Fitting a nanobody to a helix and strand on a monooxygenase

A site that combines greasy side chains, charged groups and exposed backbone asks a binder to bury the first while supplying polar partners for the rest. This monooxygenase offered such a mixture, across a helix and a neighbouring strand.

The target sequence was: MSSTEEQAFDYVGIALGRSVEGDALAEALAEGEGVELVPQASYWEVKARGRLRLDFEELSEATGLDVDSELIQVLMSTYYGRMVNTDEAILLFHDPLEAMEYM

The starting nanobody, numbered sequentially rather than by an antibody scheme, was: QVQLVESGGGLAQAGGSLRLSCAASGRTFSIYIMAWFRQPPGKEREFVAAGSWDGDSTYYADSVKGRFTISRDNAKNTVYLQMNSLKPEDTAVYYCAAVDDSGGESSPLTPYWGQGTQVTVSS

The two are predicted to dock like this:
């Protein structure tokens, strides 16, 4: 396959610090379709092509934590993509036009 | 920093057409993603269509694909929504939005809204 496909610039993602809560979130997110978990020395990189959904209810059920936007944003050190914060989820989009749908 | 005024709304029959315009004033129009939203009676505002700052890319809600077309004329600081094959469920106040994406990846998007124009489609 071409190297261009392997280096696609359409990834979005977050960096979650290594902690009990950060590990739990990273593992829960990694169960999602198309979600890649990349271990790094001091954080987890959680990424997907095109878009990534951090659903509060699903993550709360999977982790046993009370997951909301505030908890996720405390635990993530950075992200890449265009972020939209809704009542139900944090969403990341590579294409800002697709993000408009949730504004 | 940008002001948006919609026009072209009105009454239409099902199967008819309308063309909405959104005139922008203020700072440079060509840096904004332009979008249309609508608020049907008794419902929350919903996305309709968006176009990139250069007009080369577009994105549509499933309910309007193939019927509505967004376009822009950067020389006139205007974005358009051509609405064809209108249905009664297209009845709504239509809002133009401008979104500054210059903050890039690690920044939230911030929309600027127009005041809206009413579209009413009767059977």
């Amino acid at each position: 396959m071409s190297s261009t496909e392997e280096q696609a610039f359409d990834y979005v993602g977050i960096a979650l610090g290594r902690s009990v809560e950060g590990d739990a979130l990273a593992e829960a997110l990694a169960e999602g379709e198309g979600v890649e978990l990349v271990p790094q020395a001091s954080y987890w990189e959680v990424k997907a092509r095109g878009r990534l959904r951090l659903d509060f209810e699903e993550l709360s059920e999977a982790t046993g934590l009370d997951v909301d936007s505030e908890l996720i944003q405390v635990l993530m050190s950075t992200y890449y993509g265009r972020m939209v914060n809704t009542d139900e989820a944090i969403l990341l989009f590579h294409d800002p036009l697709e993000a408009m749908e949730y504004m | 920093q940008v002001q948006l005024v919609e026009s072209g709304g009105g009454l239409a029959q099902a199967g008819g057409s309308l063309r909405l315009s959104c005139a922008a004033s203020g700072r440079t129009f060509s840096i904004y993603i332009m979008a249309w939203f609508r608020q049907p009676p008794g419902k929350e505002r919903e996305f309709v269509a968006a176009g990139s700052w250069d007009g080369d890319s577009t994105y549509y809600a499933d309910s309007v694909k193939g019927r509505f077309t967004i376009s822009r004329d950067n020389a006139k600081n205007t974005v358009y929504l051509q609405m064809n094959s209108l249905k009664p469920e297209d009845t709504a106040v239509y809002y133009c939005a401008a979104v500054d994406d210059s903050g890039g990846e690690s920044s939230p998007l911030t929309p600027y809204w127009g005041q809206g124009t009413q579209v009413t489609v009767s059977s």

All structures and outcomes were computed, with each edit's effect inferred from a predicted interface rather than measured. Initially, the binder's CDR1, CDR2 and framework cradled the target's helix around L97 and M100, while CDR3 reached the target's Y79, G81 and R82.

Trial 1 changed S to Y at position 57 in CDR2, with S to G at 107 and L to F at 109 in CDR3. Predicted affinity was essentially unchanged. The phenylalanine reached further across the target's helix, but the glycine lost a hydrogen bond to target Y79, and the tyrosine only grazed target L97. The starting sequence remained the working design.

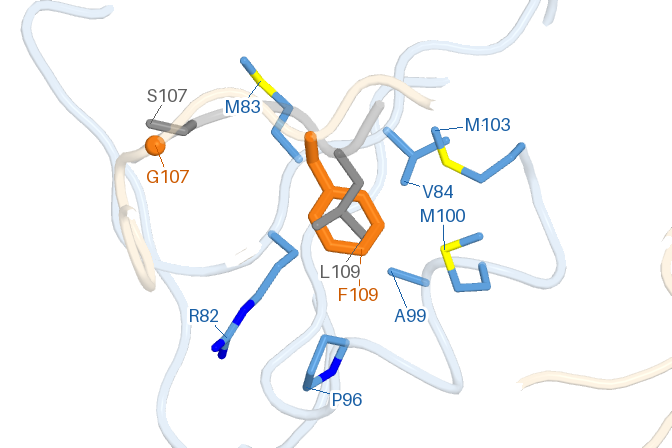
L to F at 109 and S to G at 107 near target R82, P96 and M100, with old side chains gray, new ones orange and target residues blue. Here and below, any dashes link polar atoms that lie close in one sampled model; the text follows the consensus of the predictions, so the two can differ.

Trial 2 made CDR3 edits of E to D at position 105, S to T at 107 and P to V at 108. It ranked better and became the working design. The aspartate formed a salt bridge with target R82, the threonine paired backbone to backbone with target M83, and the valine rested against that methionine. Replacing the rigid proline may have helped the loop follow the strand.

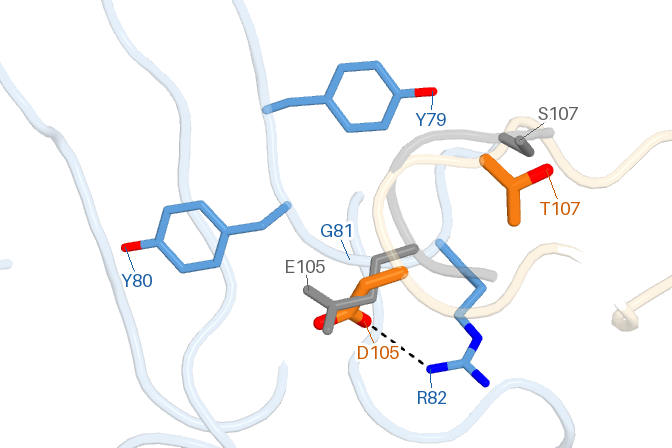
E to D at 105 and S to T at 107 beside target Y79 to R82.

Trial 3 tried D to N at position 105, V to R at 108 and L to D at 109. The modelled interaction got weaker, so the edits were dropped. The salt bridge from 105 vanished, the arginine left target M83, and the aspartate gave up leucine's contacts with target P96 and M103. Charges probably suited these greasy surfaces poorly.

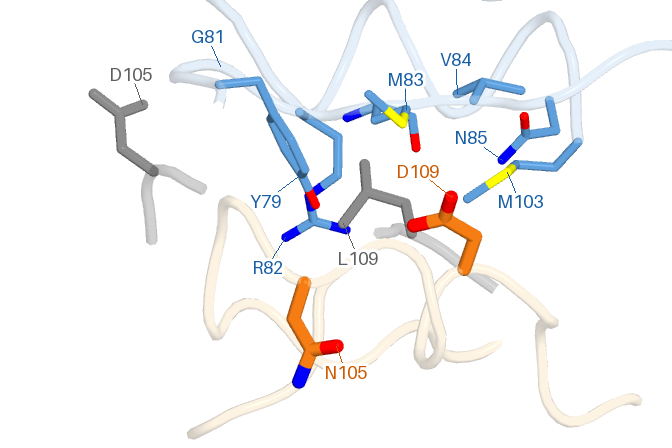
L to D at 109 and D to N at 105 near target R82, M83 and M103.

Trial 4 combined I to V at position 33 in CDR1, Y to W at 59 in CDR2 and G to L at 104 in CDR3. Predicted affinity was much lower, and none was kept. Tryptophan covered the same helix residues but lost tyrosine's hydrogen bond to target E101, while valine no longer reached target L97. The leucine added no firm contact and may have distorted CDR3.

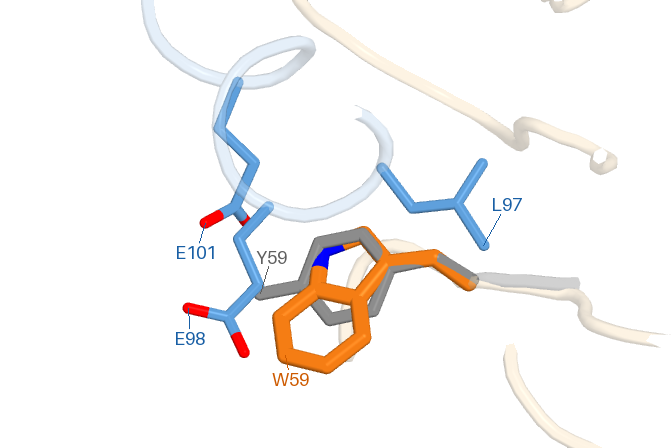
Y to W at 59 against target L97, E98 and E101.

Trial 5 introduced S to D at position 30 in CDR1, D to R at 56 in CDR2 and T to I at 110 in CDR3. These were predicted to boost binding and were carried forward. None touched the target steadily before or after. Binder L109 newly met target V84, but the contacts offered little explanation.

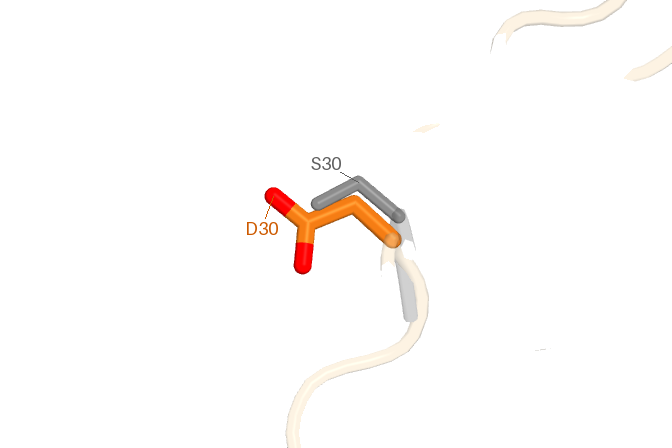
S to D at 30, with no target residue close enough to draw.

Trial 6 changed Y to Q at position 59, S to D at 106 and L to G at 109. It ranked far worse and was discarded. Glutamine still bonded to target E101 but left L97 and E98 uncovered, and glycine surrendered leucine's packing. The aspartate gained a salt bridge to target R82 at the expense of serine's hydrogen bonds to target Y79 and G81.

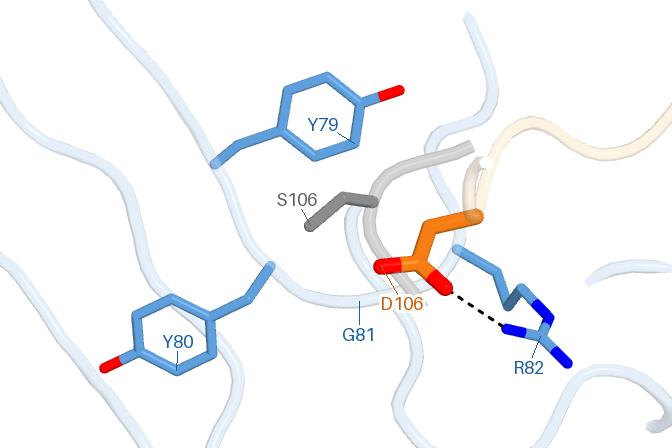
S to D at 106 near target Y79, G81 and R82.

Trial 7 put V to I at position 99, D to T at 101 and T to N at 107, all in CDR3. The modelled interaction became much weaker, leaving the working design in place. Isoleucine kept valine's partners and asparagine added contact with the strand, but neutral threonine could not keep the salt bridge to target R82. Binder D105 lost its bridge too.

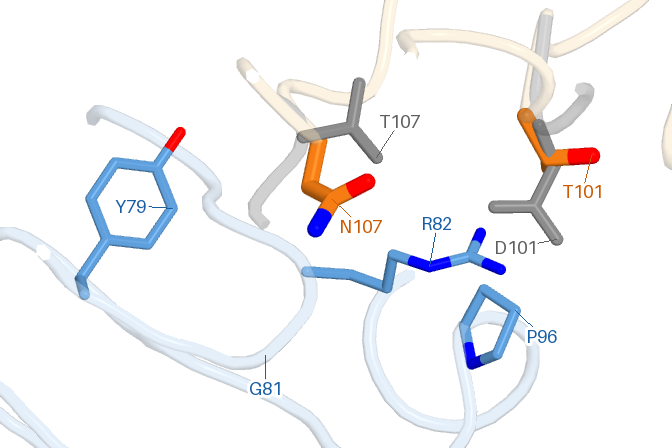
T to N at 107 and D to T at 101 near target Y79, R82 and P96.

Trial 8 made D to S at position 30, D to Y at 105 and T to S at 107. The ranking hardly moved, and the edits were not adopted. Position 30 stayed out of contact, and the serine at 107 preserved pairing with target M83. Tyrosine traded the salt bridge for hydrogen bonds to target Y11, R82 and H94, suggesting that charge at 105 was replaceable.

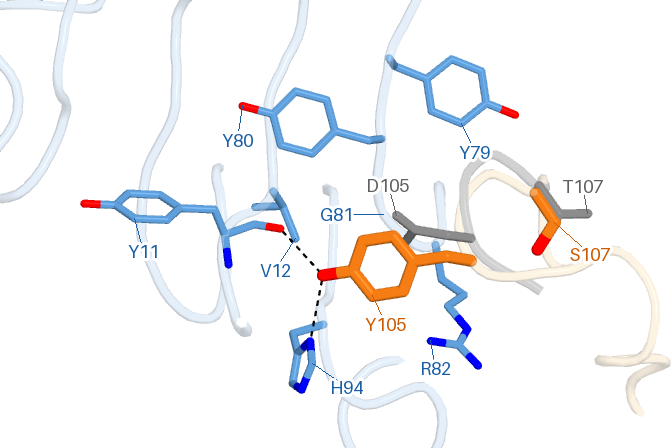
D to Y at 105 and T to S at 107 near target Y11, G81, R82 and H94.

Trial 9 tested D to M at position 101, D to S at 105 and S to W at 106. The set was predicted to diminish binding sharply and was rejected. Neither former aspartate could now balance the charge of target R82. Tryptophan leaned on target Y80 but abandoned serine's hydrogen bonds along the backbone.

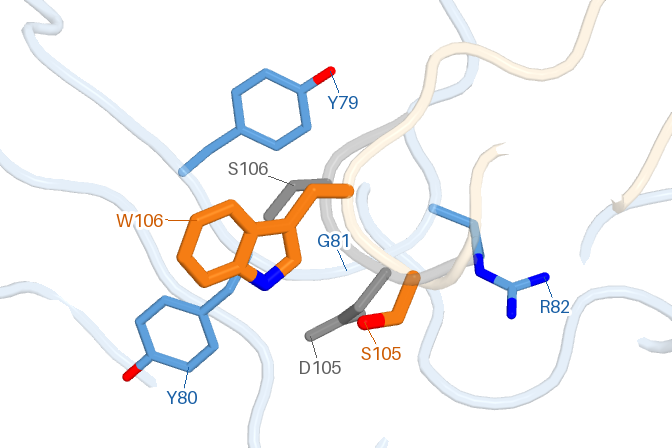
S to W at 106 and D to S at 105 beside target Y79 to R82.

Trial 10 changed T to W at position 58 in CDR2, V to Y at 99 and D to Q at 105. Predicted affinity fell steeply, so nothing was retained. Tryptophan remained peripheral, and glutamine lost the salt bridge to target R82. Tyrosine still touched target M100 and M103, but binder I33 lost hold of target L97 and M100, perhaps displaced by the larger ring.

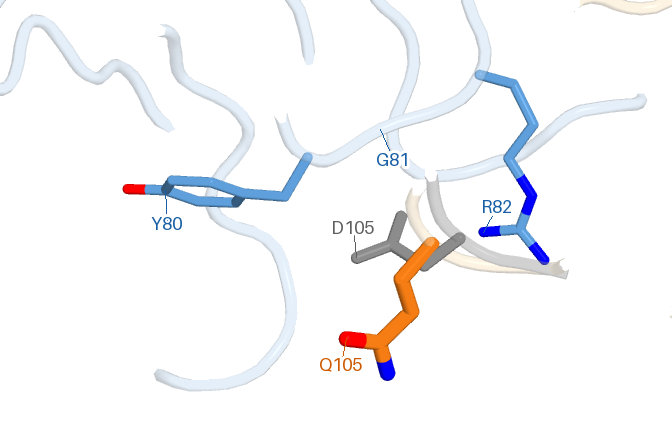
D to Q at 105 near target Y80, G81 and R82.

Trial 11 brought I to F at position 33, G to S at 104 and S to L at 106. This variant ranked much worse and was set aside. Phenylalanine met the same helix residues as isoleucine, but the new residues at 104 and 106 made no lasting contact. Losing the hydrogen bonds from 106 to target Y79 and G81 was a plausible cause.

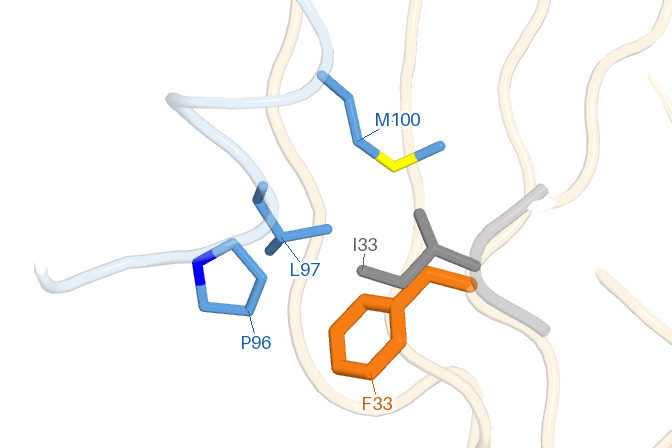
I to F at 33 against target P96, L97 and M100.

Trial 12 made I to G at position 31 in CDR1, I to V at 33 and G to K at 103 in CDR3. The modelled interaction got stronger, giving a new working design. Binder positions 31 and 103 stayed clear of the target. Valine kept isoleucine's partners, while binder A35 reached target M100 and binder A50 and S57 reached target L97. A smaller side chain may have let the helix settle closer, although the same valine had accompanied trial 4's decline. The gain came despite binder D105 losing its salt bridge.

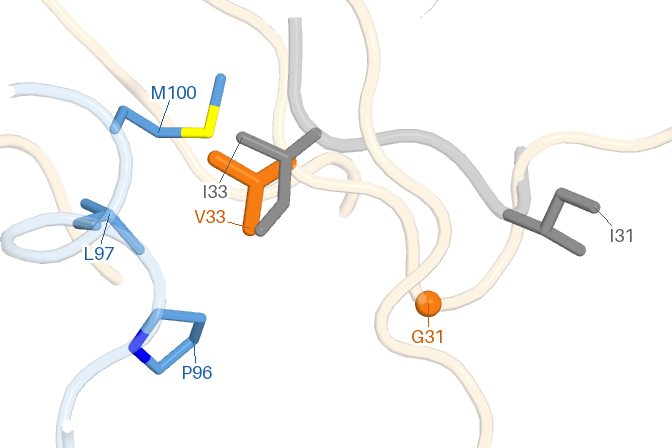
I to V at 33 and I to G at 31, with target P96, L97 and M100.

Trial 13 tried G to L at position 51 in CDR2, G to R at 104 and T to A at 107. Predicted affinity was far lower, and the edits were abandoned. Leucine only brushed target L97, and alanine lost threonine's bond to target Y79. Arginine kept a backbone bond to target R82 but may have brought like charges together or restricted the loop.

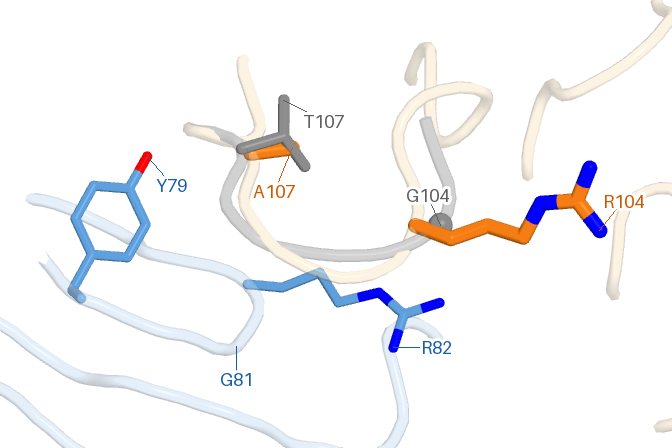
T to A at 107 and G to R at 104 near target Y79, G81 and R82.

Trial 14 changed S to N at position 57, D to E at 101 and T to Y at 107. It ranked far below the working design, which stood. Asparagine drew back from target L97, and tyrosine lost the bond to target Y79. Glutamate preserved the salt bridge to target R82, yet neighbouring CDR3 hydrogen bonds disappeared, suggesting that fit mattered alongside charge.

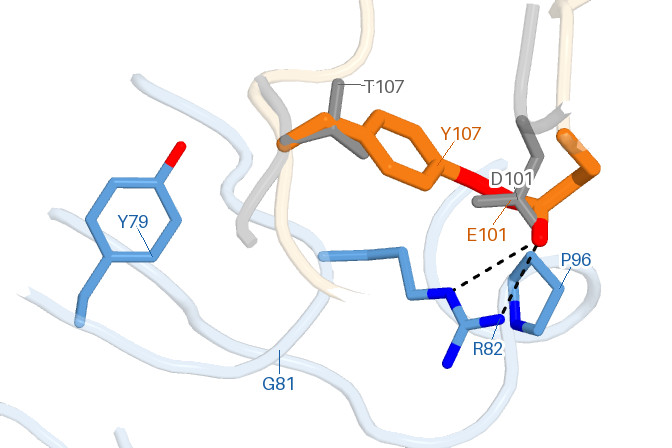
T to Y at 107 and D to E at 101 near target Y79, R82 and P96.

Trial 15 combined Y to F at position 32 in CDR1, R to G at 56 and I to K at 110. Predicted binding stayed about level, and the working design was retained. All these positions lacked steady target contact before and after, consistent with their tolerance of change.

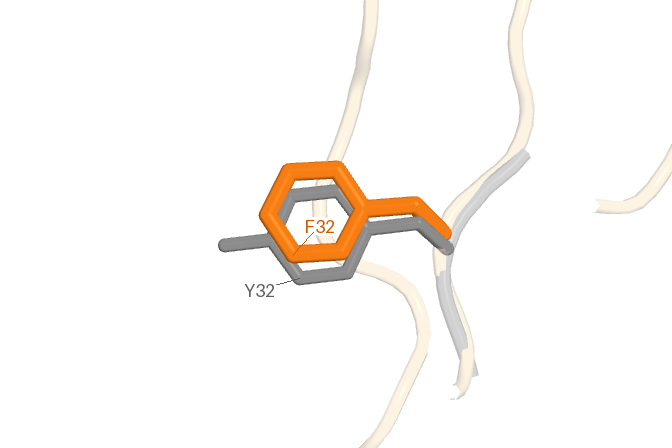
Y to F at 32, with no target residue close enough to draw.

Trial 16 made G to S at position 104, T to Q at 107 and V to Y at 108. The modelled interaction weakened greatly, and the edits were dropped. Tyrosine gained a hydrogen bond to target N85, but serine lost the bond to target R82 and glutamine the bond to target Y79. Added bulk may have unsettled the loop.

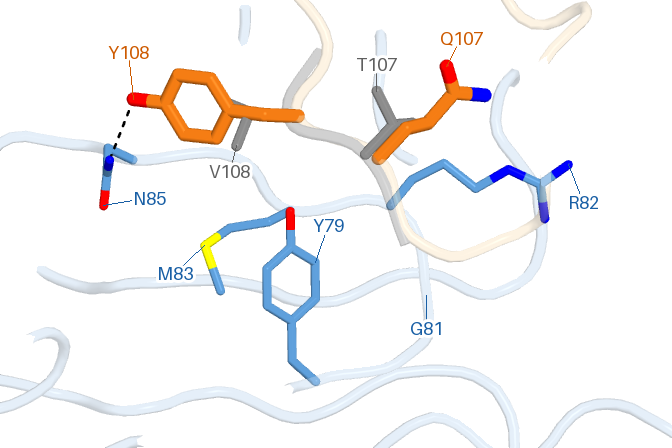
T to Q at 107 and V to Y at 108 near target Y79, M83 and N85.

The best design carried the edits of trials 2, 5 and 12, ranked far better than the start and had a confidently predicted interface.

Its sequence was: QVQLVESGGGLAQAGGSLRLSCAASGRTFDGYVMAWFRQPPGKEREFVAAGSWDGRSTYYADSVKGRFTISRDNAKNTVYLQMNSLKPEDTAVYYCAAVDDSKGDSTVLIPYWGQGTQVTVSS

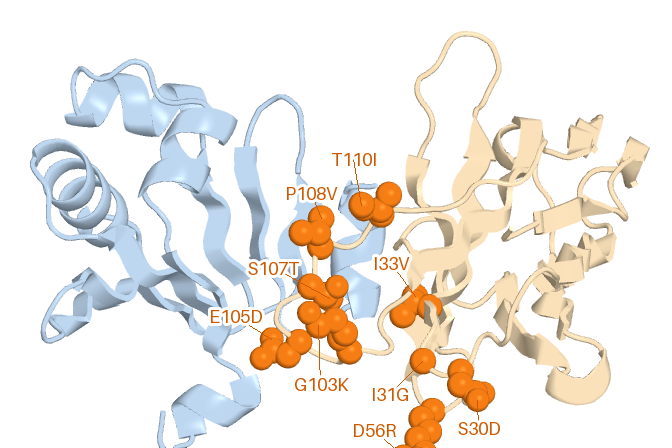
The final complex, with the target pale blue, the binder pale orange and side chains that differ from the start as orange spheres.

Because edits came in groups, individual preferences remained inferences. Against the target's P96, L97, M100 and M103, the predictions favored compact hydrophobic residues at binder positions 33 and 99, supported by framework F37 and F47, and a substantial hydrophobe at 109. Binder Y59 supplied both a ring for target L97 and a hydrogen bond for target E101.

Along the target's Y79 to M83, the predictions favored a close-fitting CDR3, with D101 pairing with target R82, glycine at 104, small hydroxyl-bearing residues at 106 and 107, and valine at 108. Position 105 accommodated aspartate or tyrosine. The changes to avoid were charges at 108 and 109, side chains at 104, bulk at 106 and 107, and replacement of the binder's Y59 or D101.